User: How does a small helical binder grip a surface where exposed leucines and a tryptophan lie among charged side chains? The target is a transglutaminase-like domain-containing protein from the Terrabacteria group, and the binder has 89 residues.

Target: MQLVAGEPTEYLVGDMVVEVDHPAVRALSGELRAAHPDDVDFTRAAFEWVRDRIRHSVDAQDPRITVTAGEVLSAGVGLCYAKSHLLVAVVRAAGVPAGLCYQQLNDGGEPFLHGLVAVYLEGRWHRQDPRGNRTGIDAQFRLGQEQLAYPITEGSAGRDLAEVHVQPSPNVITALRGAQDALELCRTGLPATP

Starting binder: SELIDRYEAKADIMYAEVKAADAAGMDEAYEPLAKLYAAALFKHMDMLEVVDTDPEKLEELQGEFDDKLEEAKAVYAEFKKEAGLEGNQ

Folding the sequences together gives this model.
Amino acid sequence: MQLVAGEPTEYLVGDMVVEVDHPAVRALSGELRAAHPDDVDFTRAAFEWVRDRIRHSVDAQDPRITVTAGEVLSAGVGLCYAKSHLLVAVVRAAGVPAGLCYQQLNDGGEPFLHGLVAVYLEGRWHRQDPRGNRTGIDAQFRLGQEQLAYPITEGSAGRDLAEVHVQPSPNVITALRGAQDALELCRTGLPATP
Amino acid sequence: SELIDRYEAKADIMYAEVKAADAAGMDEAYEPLAKLYAAALFKHMDMLEVVDTDPEKLEELQGEFDDKLEEAKAVYAEFKKEAGLEGNQ
């Protein structure tokens, strides 16, 4: 699938959600960069850190809502959207262009968004899914053929969305900020469109 | 666990102190508070990795966190004094 993005340099800025300047984001990014001077190695390390060290809310059965990169680091937990906000913040802080991506999933009911990331490496955009692995989910860092948490195959009801967003979806942010319980939000309230 | 939740709350307090120093524009307090908070936060995250499996490492990490917290308390106390936030003469 061909991703639709602006110029890579547009994907280096921070905002109130993708908190590039947060002291803990800067510290994490700096530690990983010091260990991995190469952009690909650094981005792999950042991806694996967020995938593995931040618990997914459903896997942890933790109802706390997290939205911003700083909130995610503080709580150690988040939904796919929040984990993606953190990963983008960490890699942007080290000069790697990254943006927010979405998939529209369907499990027999209303469609709902899954959030993930695209990174600009080796002259191309590559999707990376830091959701977190468990039985039946094996997301990996890949620059060639992607390996996402929820692959969408021909004939499935799901849909990959091609846009690489500079900022998180307003619909996602509204849903997160309006919810009191991440587990209930995940069951019944996830937005269908970015 | 209760222990992990207590240390998360301690890290949140440290972050509030960083924000206070930032809002006051007092870089001499902001810089060390930000470094101490980040270091403590990562000790808290390391505790999450071992909380169920390595009680000796957990106790070591608690001590390292608490050292950062005590150092931050001293920096913040001086900040409050310089900023006039203690309410004392």
């Amino acid at each position: 699938m061909q991703l639709v993005a602006g110029e890579p340099t547009e994907y280096l800025v921070g905002d109130m959600v993708v908190e590039v300047d947060h002291p803990a984001v800067r510290a994490l990014s700096g530690e990983l960069r010091a260990a991995h001077p190469d952009d690909v190695d650094f981005t792999r390390a950042a991806f694996e850190w967020v995938r593995d060290r931040i618990r997914h809310s459903v896997d942890a059965q933790d109802p706390r809502i997290t939205v911003t990169a700083g909130e995610v680091l503080s709580a150690g937990v988040g939904l796919c959207y929040a984990k993606s906000h953190l990963l983008v913040a960490v890699v942007r802080a080290a000069g790697v262009p990254a943006g927010l991506c979405y998939q529209q999933l369907n499990d027999g009911g209303e469609p709902f968004l899954h959030g993930l990331v695209a990174v600009y490496l080796e002259g191309r955009w590559h999707r990376q899914d830091p959701r977190g692995n468990r039985t039946g989910i094996d997301a990996q860092f890949r620059l060639g053929q992607e390996q996402l948490a929820y692959p969408i195959t021909e004939g499935s009801a799901g849909r990959d969305l091609a846009e690489v967003h500079v900022q998180p979806s307003p619909n996602v942010i509204t849903a997160l900020r309006g919810a009191q319980d991440a587990l209930e939000l995940c069951r019944t309230g996830l937005p269908a469109t970015p | 666990s209760e222990l992990i939740d207590r240390y998360e709350a301690k890290a949140d307090i440290m972050y509030a102190e960083v924000k206070a120093a930032d809002a006051a524009g007092m870089d001499e307090a902001y810089e060390p508070l930000a470094k101490l908070y980040a270091a403590a936060l990562f000790k808290h995250m390391d505790m999450l990795e071992v909380v169920d499996t390595d009680p000796e490492k957990l106790e070591e990490l608690q001590g390292e966190f608490d050292d950062k917290l005590e150092e931050a308390k001293a920096v913040y106390a001086e900040f409050k004094k310089e900023a006039g936030l203690e309410g004392n003469q």

Expert: It has to cover nonpolar groups without stranding charges away from water or a partner. Nothing here is measured in a lab: the structures are predicted, and each outcome is a model's assessment of the interface. Every design is built on and compared with the best so far, called the reference.

User: What does A38D do, in the binder's second helix?

Expert: It ranks far worse. Binder Ala38 lightly touches target Pro23, Ala24 and Ala27, and with aspartate the model cannot place the binder reliably. Burying a charge against these nonpolar residues is probably costly.

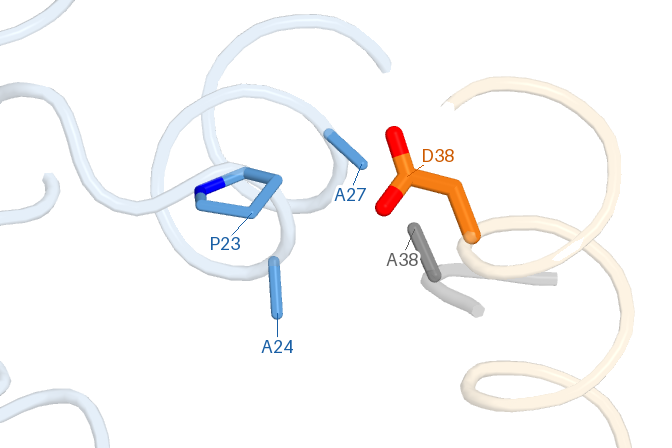
A38D laid onto the earlier design's pose, with the old side chain gray, the new one orange, and target Pro23, Ala24 and Ala27 blue. Here and below, any dashes link polar atoms that lie close in one sampled model; the text counts only contacts that most of the models share.

User: And L41F, a turn further along?

Expert: Predicted affinity is much lower. Binder Leu41 rests against target Leu73, while the phenylalanine design has no dependable docking arrangement. The rigid ring may be too bulky here.

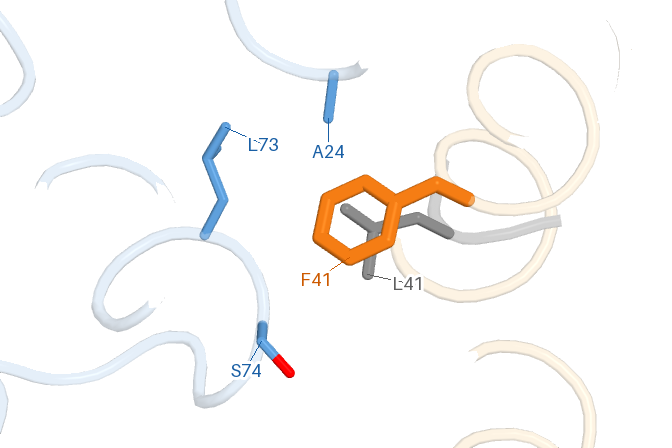
L41F beside target Ala24, Leu73 and Ser74.

User: What about A38L?

Expert: This design ranks better and becomes the reference. Where alanine only grazes the surface, binder Leu38 packs against target Ala27 and Leu28, plausibly filling nonpolar space. Nearby contacts shift too: binder Tyr30 replaces Tyr37 against target Pro23.

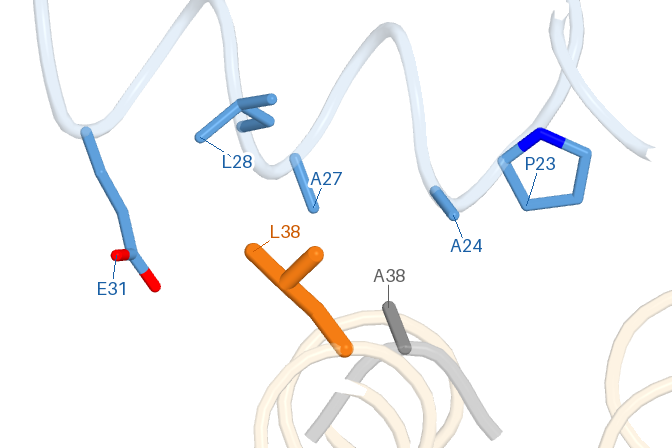
A38L with target Pro23, Ala24, Ala27, Leu28 and Glu31.

User: How does M45F fare, also in the second helix?

Expert: The calculation strongly disfavors it. Binder Met45 lies among target Trp49, Ile54, Leu73 and Gly76, and phenylalanine leaves the complex uncertain. Both are hydrophobic, so size or shape is the likelier problem.

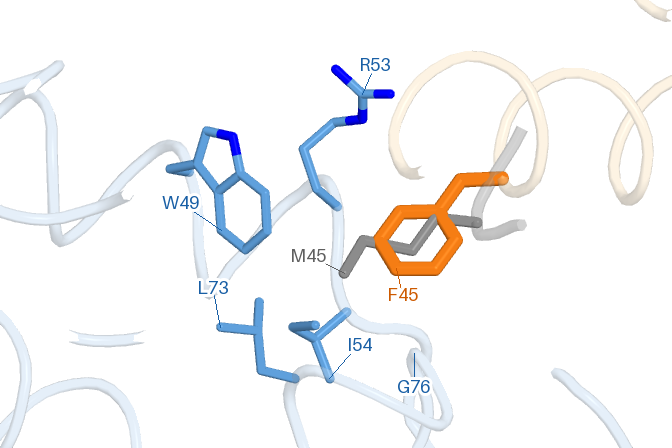
M45F among target Trp49, Arg53, Ile54, Leu73 and Gly76.

User: What happens with L41V?

Expert: The modelled interaction gets much weaker, and no convincing pose emerges. Valine is shorter than leucine and may not reproduce its fit against target Leu73.

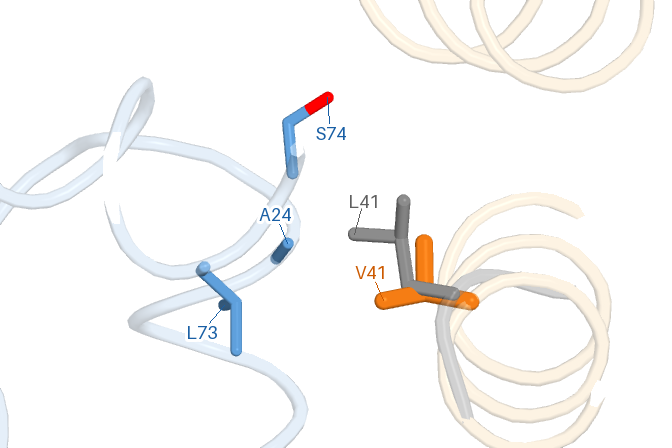
L41V near target Ala24, Leu73 and Ser74.

User: And H44W, on the same helix?

Expert: It is expected to hurt considerably. Binder Trp44 keeps the histidine's hydrogen bond to the backbone of target Ser74, although binder Tyr37 loses contact with target His22. These contacts do not readily explain so large a drop.

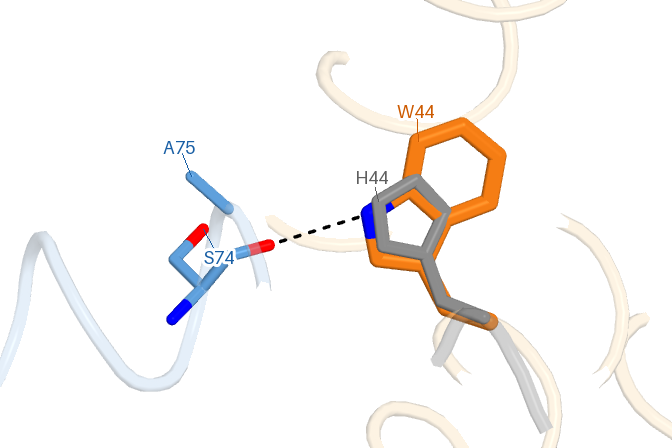
H44W beside target Ser74 and Ala75.

User: What about K19E/Y30Q/E49M, spanning the first two helices?

Expert: Together they rank far worse. Binder Tyr30 packs against target Pro23 and hydrogen bonds to Arg26, whereas glutamine only brushes them. Binder positions 19 and 49 lose their faint contacts, and His44 loses its bond to target Ser74. Removing the tyrosine may matter, but no single mutation can be blamed.

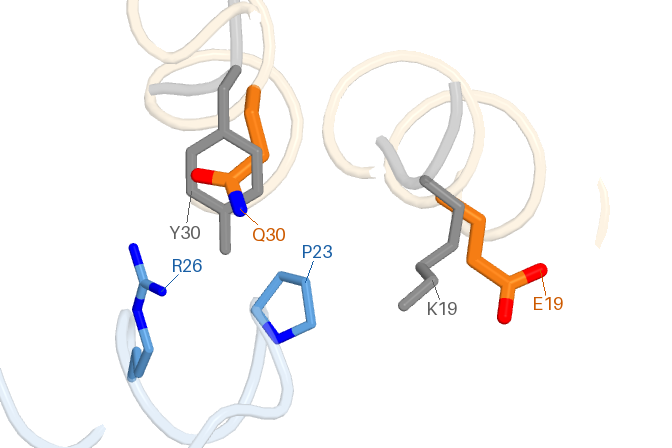
Y30Q and K19E with target Pro23 and Arg26.

User: How does M45I compare?

Expert: Predicted affinity is higher, so M45I joins A38L in the reference. Binder Ile45 keeps methionine's contact with target Trp49 and packs against Arg53 instead of Ile54, Leu73 and Gly76. A compact, less flexible side chain may cost less to hold in place.

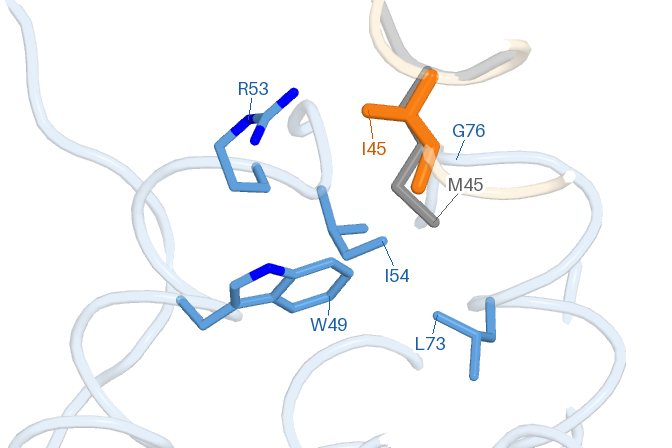
M45I among target Trp49, Arg53, Ile54, Leu73 and Gly76.

User: What does Y30F do, early in the second helix?

Expert: It ranks worse. Binder Phe30 packs against target Pro23 and Arg26 but cannot make tyrosine's hydrogen bond to Arg26. Since only the hydroxyl is removed, that bond probably contributes.

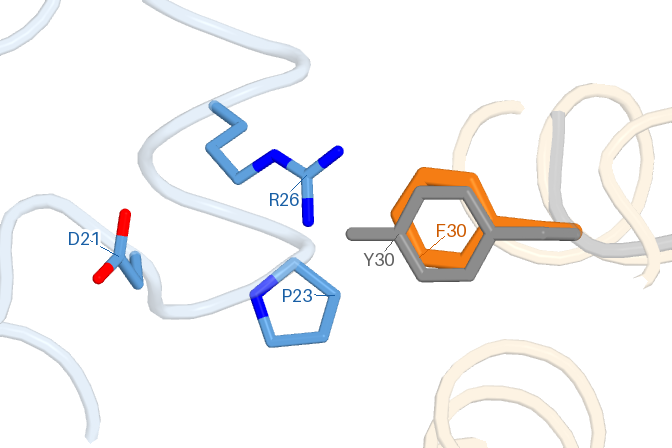
Y30F with target Asp21, Pro23 and Arg26.

User: And E8K/L41V/L48I?

Expert: This combination is strongly disfavored, with no reliable placement. In the reference, Glu8 on the binder's first helix pairs with target Arg64, and binder Leu41 meets target Leu73 and Ser74. Binder Leu48 touches target Gly76 and makes a backbone hydrogen bond to Arg55. L41V is a suspect given its earlier result, but the effects are not separated.

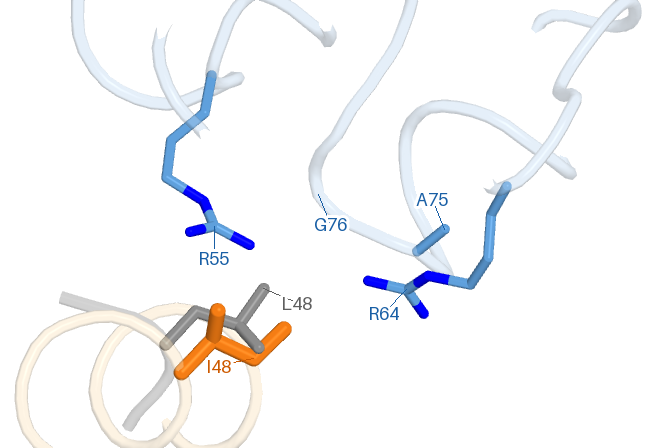
L48I near target Arg55, Arg64, Ala75 and Gly76.

User: What about D46N, in the second helix?

Expert: Predicted affinity falls sharply. The salt bridge from binder Asp46 to target Arg53 becomes a hydrogen bond. Asparagine is similar in size but neutral, which suggests that the negative charge matters.

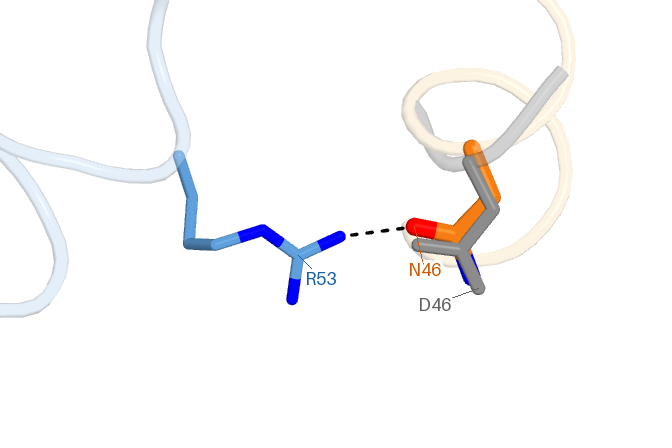
D46N beside target Arg53.

User: How does Y37Q fare?

Expert: It ranks far below the reference. Tyr37, on the binder's second helix, covers target Ala24, and with glutamine the model finds no trustworthy pose. A flexible polar side chain presumably cannot replace the ring's broad face.

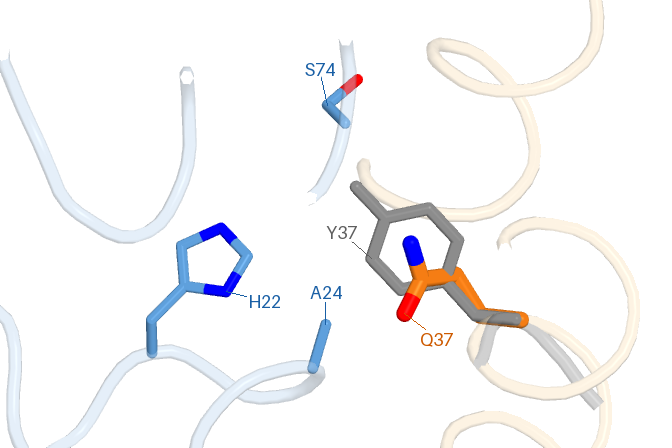
Y37Q laid onto the earlier design's pose, with target His22, Ala24 and Ser74.

User: What happens with E8K/A29F/F42M?

Expert: The modelled interaction gets stronger, and all three enter the reference. Binder Met42 keeps phenylalanine's contact with target Trp49 but not Leu28. Binder Lys8 gives up the salt bridge to target Arg64, and position 29 has no lasting contact before or after. Binder His44 and Glu49 also lose polar contacts. These changes do not explain the gain, and no one mutation can take the credit.

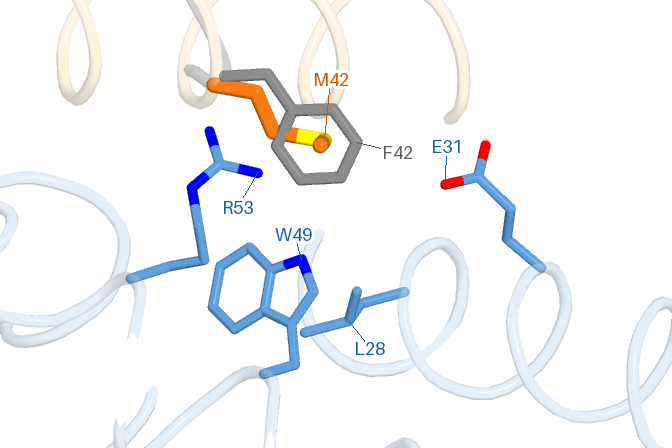
F42M with target Leu28, Glu31, Trp49 and Arg53.

User: And L41V/M42F/L48I?

Expert: That design ranks far worse and cannot be positioned with confidence. It alters binder Leu41 against target Leu73 and Ser74, binder Met42 against target Trp49, and the now marginal Leu48. Disturbing adjacent packing residues together may be too much.

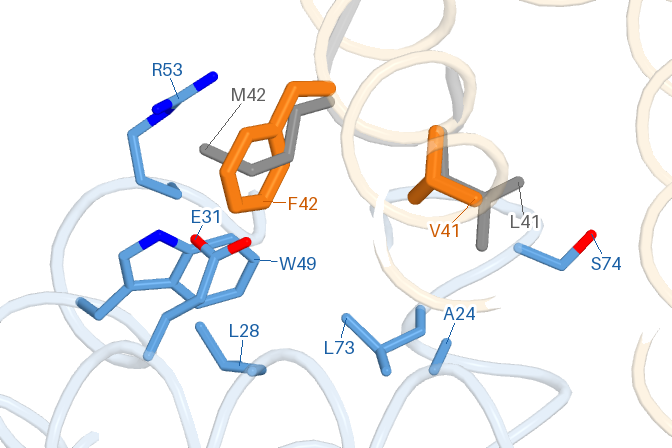
M42F and L41V with target Ala24, Leu28, Trp49, Leu73 and Ser74.

User: What about L38A/M42F/L48I?

Expert: Predicted affinity is about the same, so the reference stays. Binder Ala38 gives up packing against target Ala27 and Leu28, but binder Phe42 now covers both, while Ile48 remains peripheral. Binder Lys8 and Asp12 gain hydrogen bonds to target Ser74 as binder Tyr30 and Tyr37 lose contacts. The gains and losses may cancel.

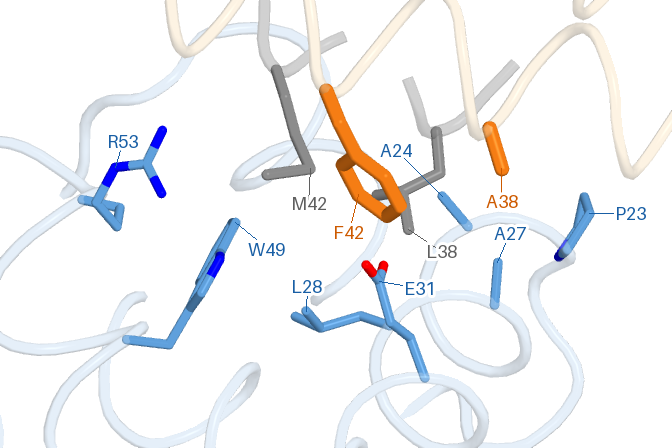
M42F and L38A with target Pro23, Ala24, Ala27, Leu28 and Trp49.

User: What does L41V do alone on this reference?

Expert: The modelled interaction gets weaker. Binder Val41 still reaches target Leu73 but loses Ser74, consistent with a side chain too short to cover both.

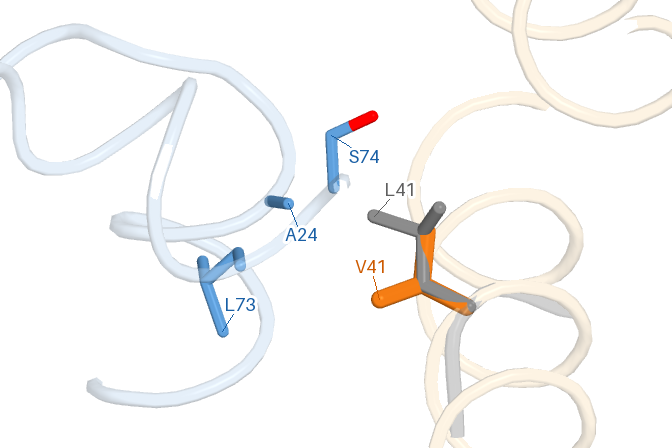
L41V beside target Ala24, Leu73 and Ser74.

User: How about Y15L/Y30V/D46W?

Expert: It is expected to hurt greatly, and the pose becomes uncertain. The binder loses the first-helix Tyr15 ring against target His22 and Pro23, its Tyr30 contacts with target Pro23 and Arg26, and its Asp46 salt bridge to target Arg53. Any of these could contribute.

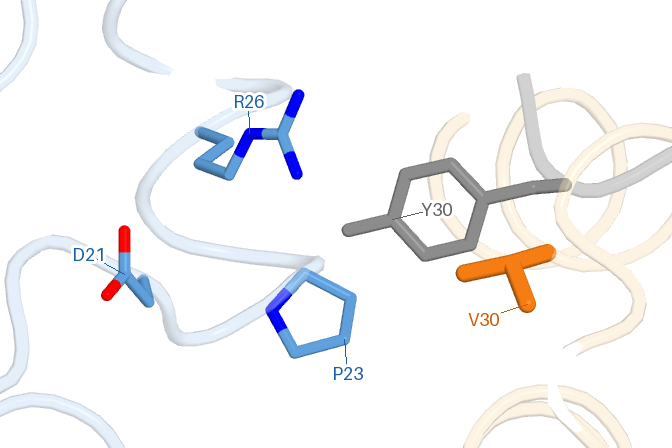
Y30V near target Asp21, Pro23 and Arg26.

User: And D67G, in the third helix?

Expert: The ranking is essentially unchanged, and the mutation is not kept. Neither aspartate nor glycine at binder position 67 makes a persistent target contact, which probably accounts for this.

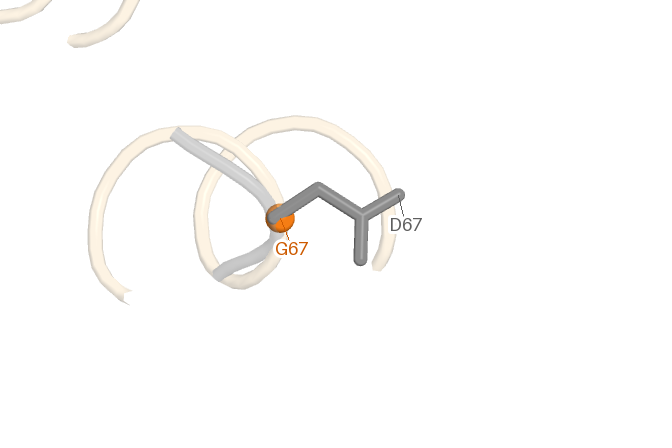
D67G, with no target residue close enough to be drawn.

User: Which design is best overall?

Expert: The one carrying E8K/A29F/A38L/F42M/M45I, which ranks far better than the start and has a confidently predicted interface.

Its sequence: SELIDRYKAKADIMYAEVKAADAAGMDEFYEPLAKLYLAALMKHIDMLEVVDTDPEKLEELQGEFDDKLEEAKAVYAEFKKEAGLEGNQ

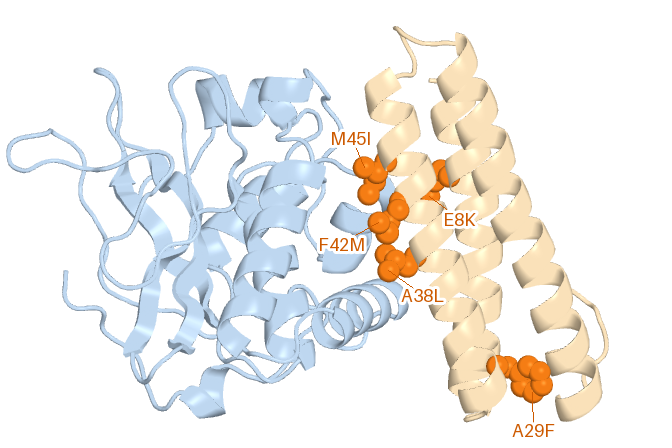
The whole final complex, with the target pale blue, the binder pale orange, and side chains that differ from the start as orange spheres.

User: So what does this target want from a binder?

Expert: The predictions favor a helix with a ridge of medium-sized nonpolar side chains. Binder Leu41 sits on target Leu73 and Ser74, and both valine and phenylalanine rank lower there. At binder position 45, near target Gly76, isoleucine is preferred to methionine, and phenylalanine is strongly disfavored. Binder Leu38 covers target Ala27 and Leu28, though alanine is tolerated in a combination where binder Phe42 covers them. Binder Met42 meets target Trp49, but its own contribution is not isolated.

Around that ridge, the predictions favor a negative charge at binder position 46 for target Arg53, a tyrosine at 30 whose hydroxyl reaches target Arg26, and a tyrosine at 37 over target Ala24. Binder Tyr15 and Val18 add cover over target Pro23. The calculation argues against aspartate at binder position 38, tryptophan at 44, glutamine at 37, and removing either the Tyr30 hydroxyl or the Asp46 charge.